The target was the large ribosomal subunit protein bL21 from Psychrobacter arcticus.

Target sequence (residues cited without a prefix): MYAVIKTGGKQHRVVVNELLKVELLKAETGETIKFEDVLMIVDGETVKIGQPIVEGASVEVEVVEHGRGEKIRIVKHNRRKHYHKEQGHRQWYTLLKIKAINA

Starting antibody Fv (heavy chain H: and light chain L:, each numbered sequentially): VH: EVQLVESGAEVKKPGSSVKVSCKASGDTFSKGTISWVRQAPGQGLEWMGGIILKYDLANYAQKFQGRVTITADESTSTAYMELSSLRSEDTAVYYCARKSFIRSPSSSRSKLKAVWGQGTTVTVSS VL: QSALTQPASVSGSLGQSVTISCTGSSSNGFEIVLVSWYQQHPGKAPNLMIYDEDRPSGVSNRFSGSKSGNTASLTISGLQAEDEADYYCSSPAEHRYKVFGGGTKLTVL

This is the structural model for those sequences.
């Protein structure tokens, strides 16, 4: 059984007990969050597809930590060479543990 | 209703250790976190560390790394904080605190529950 | 240095409004994730007043929280004598850490 959720402008395929990095969430470590923006649920041969959201569905997660990702190197193979110092920017993320998928 | 009851006041000598207990009641202990926060006389709140109860996953403020150990016992619904190599600067009130709620990012309405223990005074004197 | 900067003291008159700020320290490069506000009367444990912008049950609607950029604010309207206390902000940090501001003493005139 897996679900597809939308958070931080991105879609994520999730399975219970999986660790997942998402865009920074305004939450404390150990907080439980309930995502209701569920785009799809797949349970064996049963598929629920949202239009755009599967009504009544949710994914419960627990916040494990916040962190900064690896340096993101903007590809400079363009003739434009160097950008400015922002090329070494690290993005914030929130690490989640998937607790439950409620169809 | 959740309540946190801490162990009684302690007087300790420098170089010794103290272990403060924090017993929870009225809720499932295996969810959420327990944080340990201390306050020296006349000073502000200082976070020492915490534990994610479900995973038994503790972490500690850098200042206390190597001196503090935070544990939990689900069978007794009790968290513990042990601080070793005590110094006079460790004289403080030690609080345990717990937040327990489910929050939706799309909703600003949630039932927020936060509970603090009554505080445990630890005095370190020779 | 605390990763969160609060003014040491703030004062306001009975019935007025007061705002207490909490800013991520620029010298530490601290970026606020979410701010909790705690009220502490002398000899008592802290009490959670605001979580982000939500009030826990039992907290007066005179208390509100907001955030703009890297500065969070606690606003207390209709000041009462019992609002005189110390107020602390806190935020989660990297690697499951948590930080507290240095605290603000509110005096009600």
């Amino acid at each position: 059984m897996y679900a597809v959720i939308k958070t931080g402008g991105k879609q994520h395929r999730v399975v219970v007990n999986e660790l997942l990095k998402v865009e920074l969430l305004k939450a404390e470590t150990g907080e439980t969050i309930k995502f209701e923006d569920v785009l799809m649920i797949v349970d064996g041969e049963t598929v629920k597809i949202g239009q755009p959201i599967v009504e009544g569905a949710s994914v419960e997660v627990e916040v494990v930590e916040h962190g900064r990702g690896e340096k993101i190197r903007i590809v400079k193979h363009n003739r434009r060479k160097h950008y400015h110092k922002e090329q070494g920017h690290r993005q914030w993320y929130t690490l989640l543990k998937i607790k439950a998928i409620n169809a | 209703e959740v309540q946190l009851v801490e162990s009684g006041a302690e007087v300790k000598k420098p170089g010794s250790s103290v272990k403060v207990s924090c017993k929870a009641s009225g809720d499932t202990f295996s969810k959420g976190t327990i944080s340990w926060v201390r306050q020296a006389p006349g000073q502000g709140l200082e976070w020492m560390g915490g534990i994610i109860l479900k995973y038994d996953l503790a972490n500690y403020a850098q200042k206390f790394q190597g001196r503090v150990t935070i544990t939990a016992d689900e069978s007794t619904s009790t968290a513990y904080m042990e601080l070793s190599s005590l110094r006079s600067e460790d004289t403080a009130v030690y609080y345990c605190a717990r937040k327990s709620f489910i929050r939706s990012p799309s909703s600003s309405r949630s039932k927020l529950k936060a509970v603090w223990g009554q505080g445990t005074t630890v005095t370190v004197s020779s | 240095q605390s990763a969160l900067t609060q003014p040491a003291s703030v004062s306001g008159s009975l019935g007025q409004s007061v705002t207490i700020s909490c800013t991520g320290s620029s010298s530490n490069g601290f970026e606020i994730v979410l701010v909790s506000w705690y009220q502490q009367h002398p000899g008592k444990a802290p009490n959670l007043m605001i979580y982000d912008e939500d009030r826990p049950s039992g907290v007066s609607n005179r208390f509100s929280g907001s955030k703009s950029g890297n500065t969070a604010s606690l606003t207390i309207s209709g000041l009462q004598a019992e609002d005189e206390a110390d107020y602390y902000c806190s935020s989660p940090a990297e690697h499951r850490y948590k930080v507290f501001g240095g605290g603000t003493k509110l005096t009600v005139l």

All structures and binding changes described here were predicted by computation, not observed in experiments.

Trial 1 combined H:I102T in CDR-H3 with L:V33I in CDR-L1. H:I102 had rested against T32, and L:V33 against L24 and H66. The pair outperformed the start in silico and became the parent sequence. H:T102 kept the T32 contact, while L:I33 met H66 and W92. The larger light-chain residue may have filled this patch better, but the two effects were not separated.

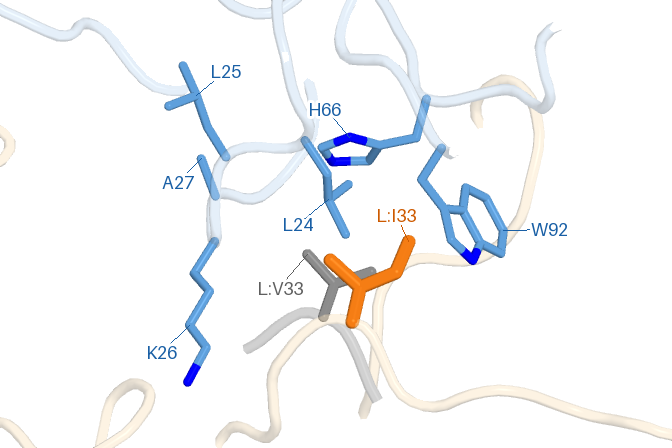
L:V33I, with the old side chain gray, the new one orange and target residues, including L24, H66 and W92, blue. The close-ups each come from a single predicted structure, whose polar contacts are dashed; the text follows the consensus of the predictions, so the two can differ.

Trial 2, H:K99F, replaced a CDR-H3 lysine that formed a salt bridge with E28. Predicted binding hardly moved, and the parent sequence stayed. The phenylalanine found no lasting partner, but H:F101 gained contacts with E28 and G30, which perhaps offset the loss.

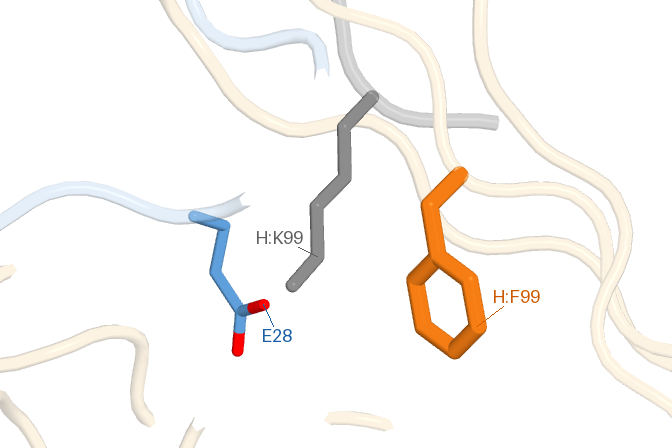
H:K99F, shown with target E28.

Trial 3 made L:E94M/H95L in CDR-L3, where the glutamate had lain against R68 and W92 and the histidine had shared a backbone hydrogen bond with H66. The pair was predicted to weaken binding and was dropped. The backbone bond survived, but L:M94 touched only W92. Removing a negative charge beside R68 was one plausible cost.

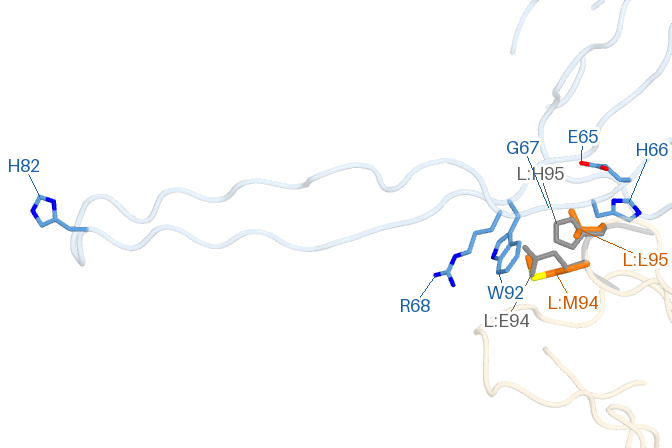
L:E94M/H95L, shown with target H66, G67, R68 and W92.

In trial 4, L:A93N changed a CDR-L3 alanine that only grazed H66. The variant underperformed in silico and was set aside. Asparagine merely brushed H66 and W92, so the contacts did not explain the result.

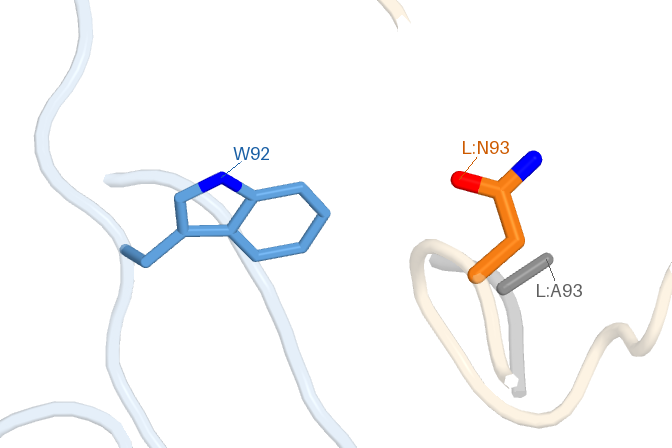
L:A93N, shown with target W92.

Trial 5 paired H:I52K with L:H95Y. The CDR-H2 isoleucine had leaned on T29, and the histidine had bonded to H66 through its backbone. The predicted effect was negative, and neither change was kept. L:Y95 preserved that bond and H:K52 formed a salt bridge with E62, but the bridge from L:K98 to E28 disappeared. The new charge pair may not have repaid the lost interactions.

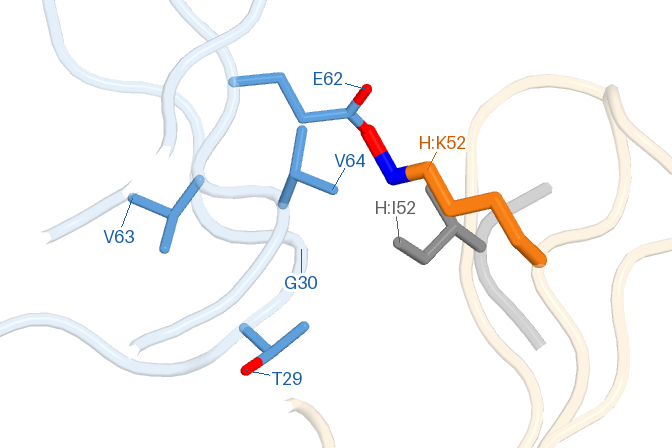
H:I52K, shown with target T29, E62 and V64.

Trial 6 tested H:K54S, at a CDR-H2 lysine in marginal contact with the target's E62 and K99. The change was predicted to strengthen binding and entered the parent sequence. Serine made a hydrogen bond to E62. It probably offered two advantages: a short donor suited to the carboxylate, and no positive charge to repel K99.

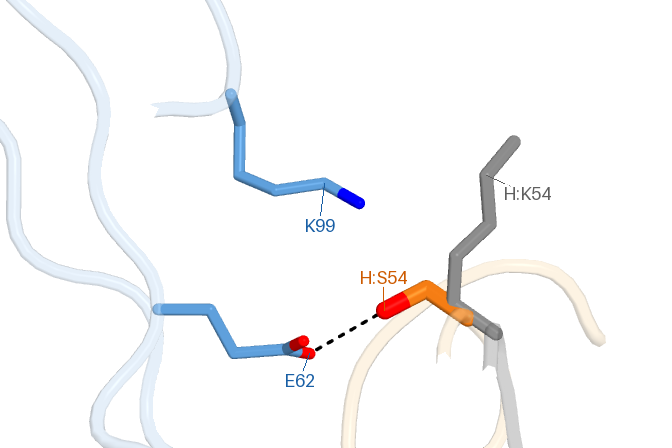
H:K54S, shown with target E62 and K99.

Trial 7, H:Y55L, altered the neighbouring tyrosine, which sat against V64 and K97. The predicted effect was positive, and leucine was carried forward. Its partners were the same, so contacts alone gave no reason. A compact aliphatic group may have fitted better against the valine and the hydrocarbon stem of the lysine.

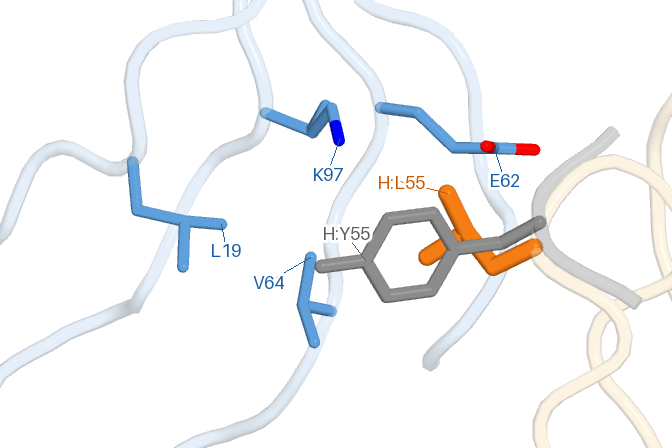
H:Y55L, shown with target L19, E62, V64 and K97.

Trial 8 introduced H:T102G/R103V in CDR-H3. The threonine had touched T32, while the arginine had a salt bridge to E31 and hydrogen bonds to the backbones of K26, T32 and K34. The variant roughly matched the parent sequence in silico and was not adopted. Glycine made no stable contact, valine met E60, and H:S106 reached E36. The loop seemed able to settle into another arrangement at little cost.

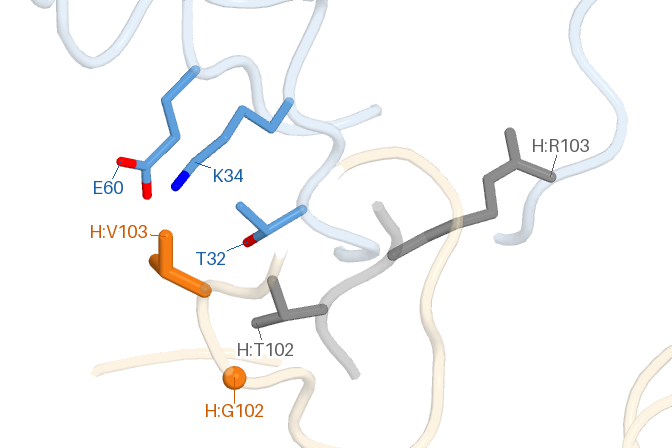
H:T102G/R103V, with the old binder laid onto the new pose, near target T32, K34 and E60.

Trial 9 was L:L34Y/Y51K. The CDR-L1 leucine had covered K26 and A27, and the framework tyrosine had contacted and hydrogen-bonded to E28 and E31. The predicted effect was neutral, leaving the parent sequence in place. L:Y34 added a hydrogen bond to the A27 backbone, while L:K51 bonded to the K26 backbone and touched E28. New polar contacts apparently balanced the old ones.

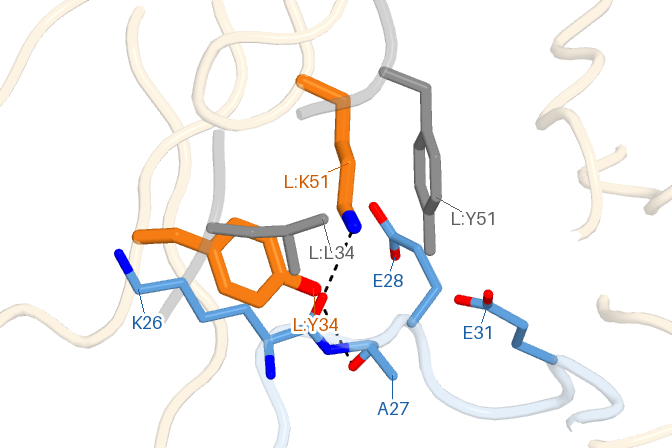
L:L34Y/Y51K, shown with target K26, A27, E28 and E31.

In trial 10, L:E94D shortened the glutamate lying along G67, R68 and W92. This was expected neither to help nor to hurt, and was not retained. Aspartate touched only W92, suggesting that the longer reach was dispensable, at least while the charge remained.

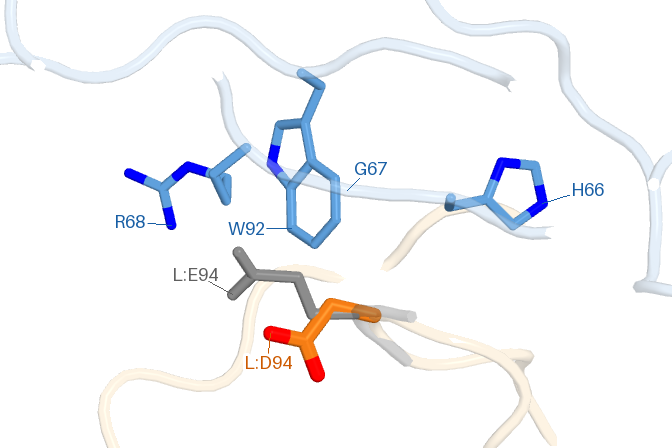
L:E94D, shown with target G67, R68 and W92.

Trial 11 made L:I33V/L34F. The isoleucine had spanned L24, H66 and W92, and the leucine K26 and A27. Together the changes were expected to hurt, so both were discarded. Valine lost H66, while phenylalanine added E28, from which L:S36 and L:P92 disengaged. Either a less filled patch or crowding around E28 could have been responsible.

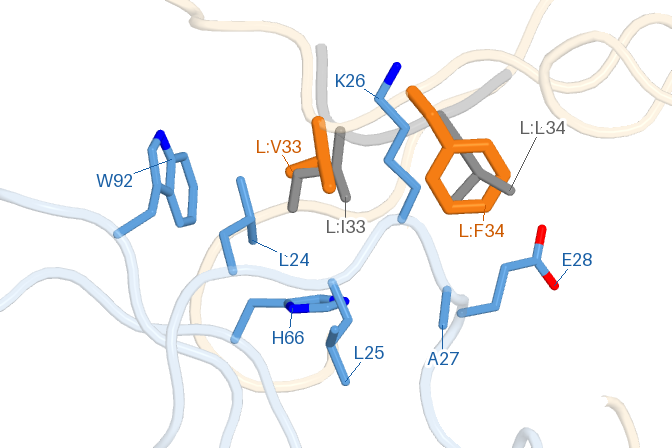
L:I33V/L34F, shown with target L24, K26, A27, E28, H66 and W92.

Trial 12 joined H:P105K to L:E31V. The CDR-H3 proline had scarcely reached K34, whereas the CDR-L1 glutamate had lain against W92 and hydrogen-bonded to it. Predicted binding stayed about level, and the parent sequence stood. H:K105 formed a salt bridge with D37, and L:V31 touched W92 without the hydrogen bond. A gain and a loss may have cancelled, or neither mattered much.

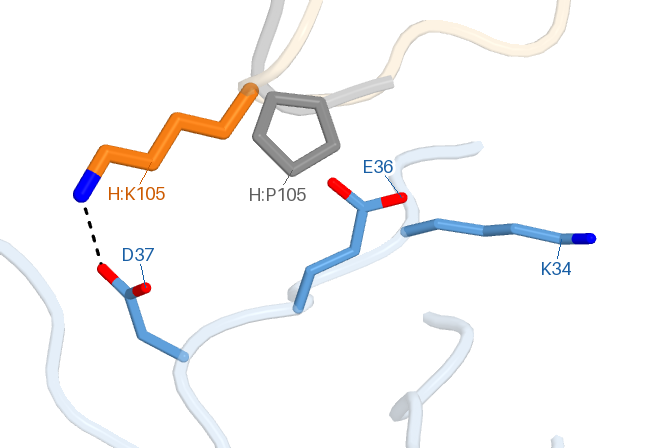
H:P105K, shown with target K34, E36 and D37.

Trial 13 combined H:R103Y with L:E94D. The arginine had engaged E31 and the backbones of K26, T32 and K34, and the glutamate G67, R68 and W92. This variant underperformed in silico and was dropped. Tyrosine lay against the target's E31 and I33 and kept the bonds to T32 and K34, but lacked the salt bridge and the K26 bond. Since L:E94D alone had been neutral, the tyrosine or the combination was the likely cause. Loss of arginine had been tolerated in trial 8, so the rigid ring may have been the difficulty.

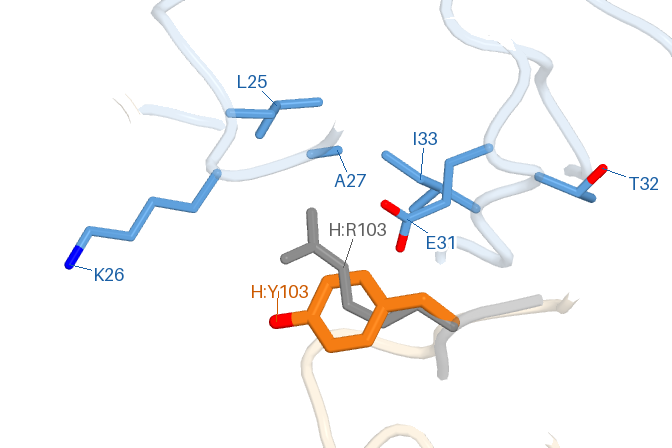
H:R103Y, shown with target K26, E31, T32 and I33.

Trial 14, L:I33S, put a small polar residue where isoleucine had contacted L24, H66 and W92. It was predicted to weaken binding slightly and was not kept. Serine left all three partners and only skimmed K26, consistent with a modest preference for nonpolar bulk here.

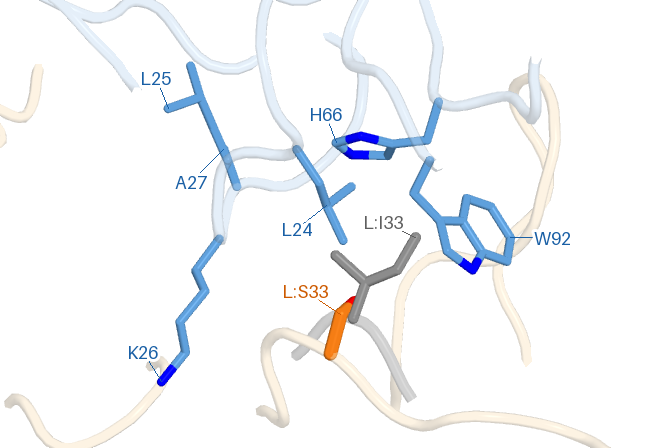
L:I33S, shown with target L24, K26, H66 and W92.

In trial 15, H:I52T replaced the isoleucine then resting on T29, G30 and V64. The predicted effect was negative, so isoleucine stayed. Threonine made only glancing contact with T29 and E62. Although also branched, it was probably too small and polar to cover this surface.

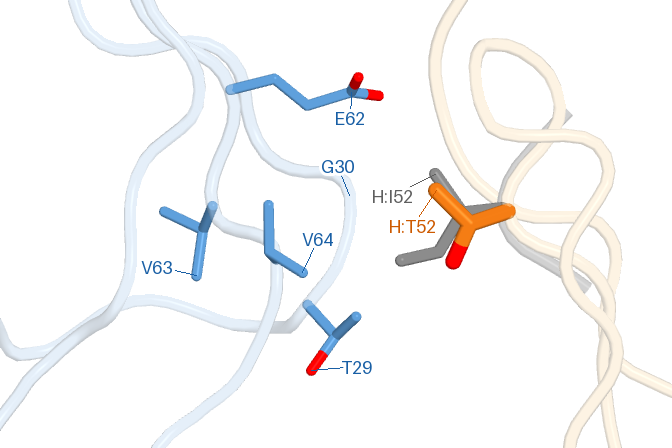
H:I52T, shown with target T29, G30, E62 and V64.

Trial 16, L:Y51A, removed the framework ring that touched E28 and E31 and hydrogen-bonded to both. The variant performed about like the parent sequence in silico and did not replace it. Alanine had no persistent contact, though L:L34 now reached E28. Despite its many interactions, the tyrosine seemed to contribute little net benefit.

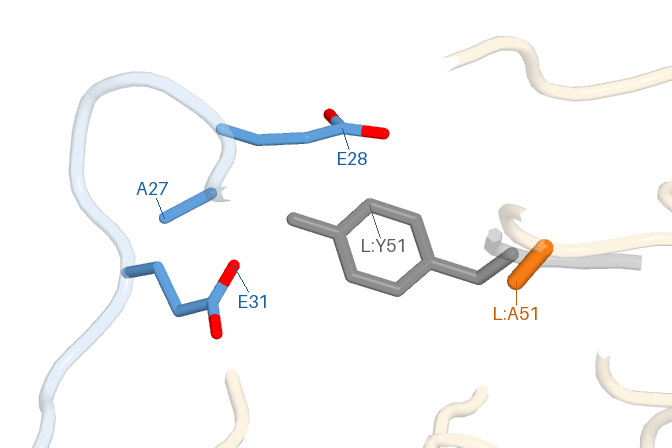
L:Y51A, shown with target A27, E28 and E31.

Trial 17 paired H:F101W with L:D52R. The CDR-H3 phenylalanine had touched E31 and shared a backbone hydrogen bond with T32, and the CDR-L2 aspartate had formed a salt bridge with K26. The pair was expected to help slightly and joined the parent sequence. H:W101 spread across E28, G30 and E31. L:R52 lay against K26, bonded to its backbone and formed a salt bridge with E31, as H:R103 gave up both of those polar interactions. This exchange of roles may explain why the gain was small, and neither change could be credited alone.

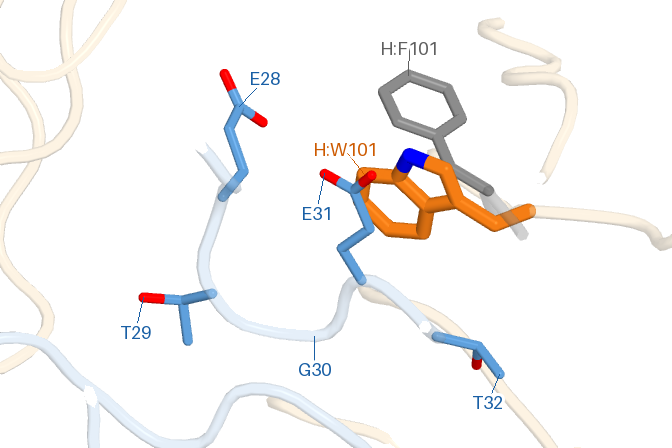
H:F101W, shown with target E28, G30, E31 and T32.

Trial 18, H:L55N, exchanged the leucine on V64 and K97 for a polar residue of similar size. The change was predicted to weaken binding and was rejected. Asparagine lost V64 and hardly reached K97, suggesting that the site favored nonpolar character as well as compactness.

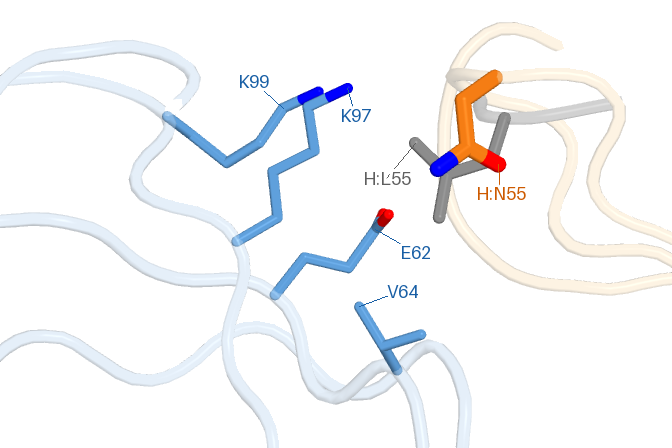
H:L55N, shown with target E62, V64, K97 and K99.

The best design overall came from trial 17. It carried H:K54S/Y55L/F101W/I102T and L:V33I/D52R, had a confidently modelled interface, and far outperformed the start in silico.

Final sequence: VH: EVQLVESGAEVKKPGSSVKVSCKASGDTFSKGTISWVRQAPGQGLEWMGGIILSLDLANYAQKFQGRVTITADESTSTAYMELSSLRSEDTAVYYCARKSWTRSPSSSRSKLKAVWGQGTTVTVSS VL: QSALTQPASVSGSLGQSVTISCTGSSSNGFEIILVSWYQQHPGKAPNLMIYREDRPSGVSNRFSGSKSGNTASLTISGLQAEDEADYYCSSPAEHRYKVFGGGTKLTVL

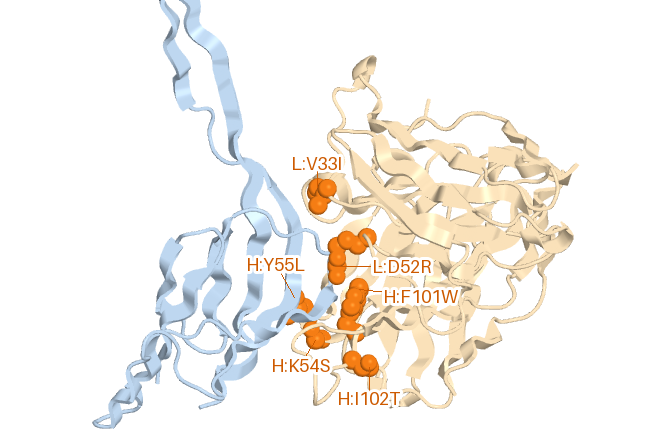
The whole final complex, with the target pale blue, the binder pale orange and side chains that differ from the start as orange spheres.

The clearest predicted preferences lay in CDR-H2, where single changes isolated them. The predictions favored isoleucine at H:52 against T29 and V64, a small uncharged hydrogen-bond donor at H:54 for E62, and leucine at H:55 against V64 and K97. More mildly, they favored isoleucine at L:33 among L24, H66 and W92, and H:W101 together with L:R52 around the target's E31. Salt bridges from H:K99 and L:K98 to E28 and from L:R96 to E65, along with the L:H95 backbone bond to H66, also lined the final interface, although H:K99 appeared replaceable, as did L:Y51.

The predictions disfavored polar replacements at H:52 and L:33, lysine at H:54, tyrosine or asparagine at H:55, and asparagine at L:93. Less certainly, because the changes came in pairs, they argued against tyrosine at H:103 and against making both L:94 and L:95 nonpolar. Overall, they favored well-fitted aliphatic side chains on the target's small nonpolar patches, with no positive charge placed beside its K99.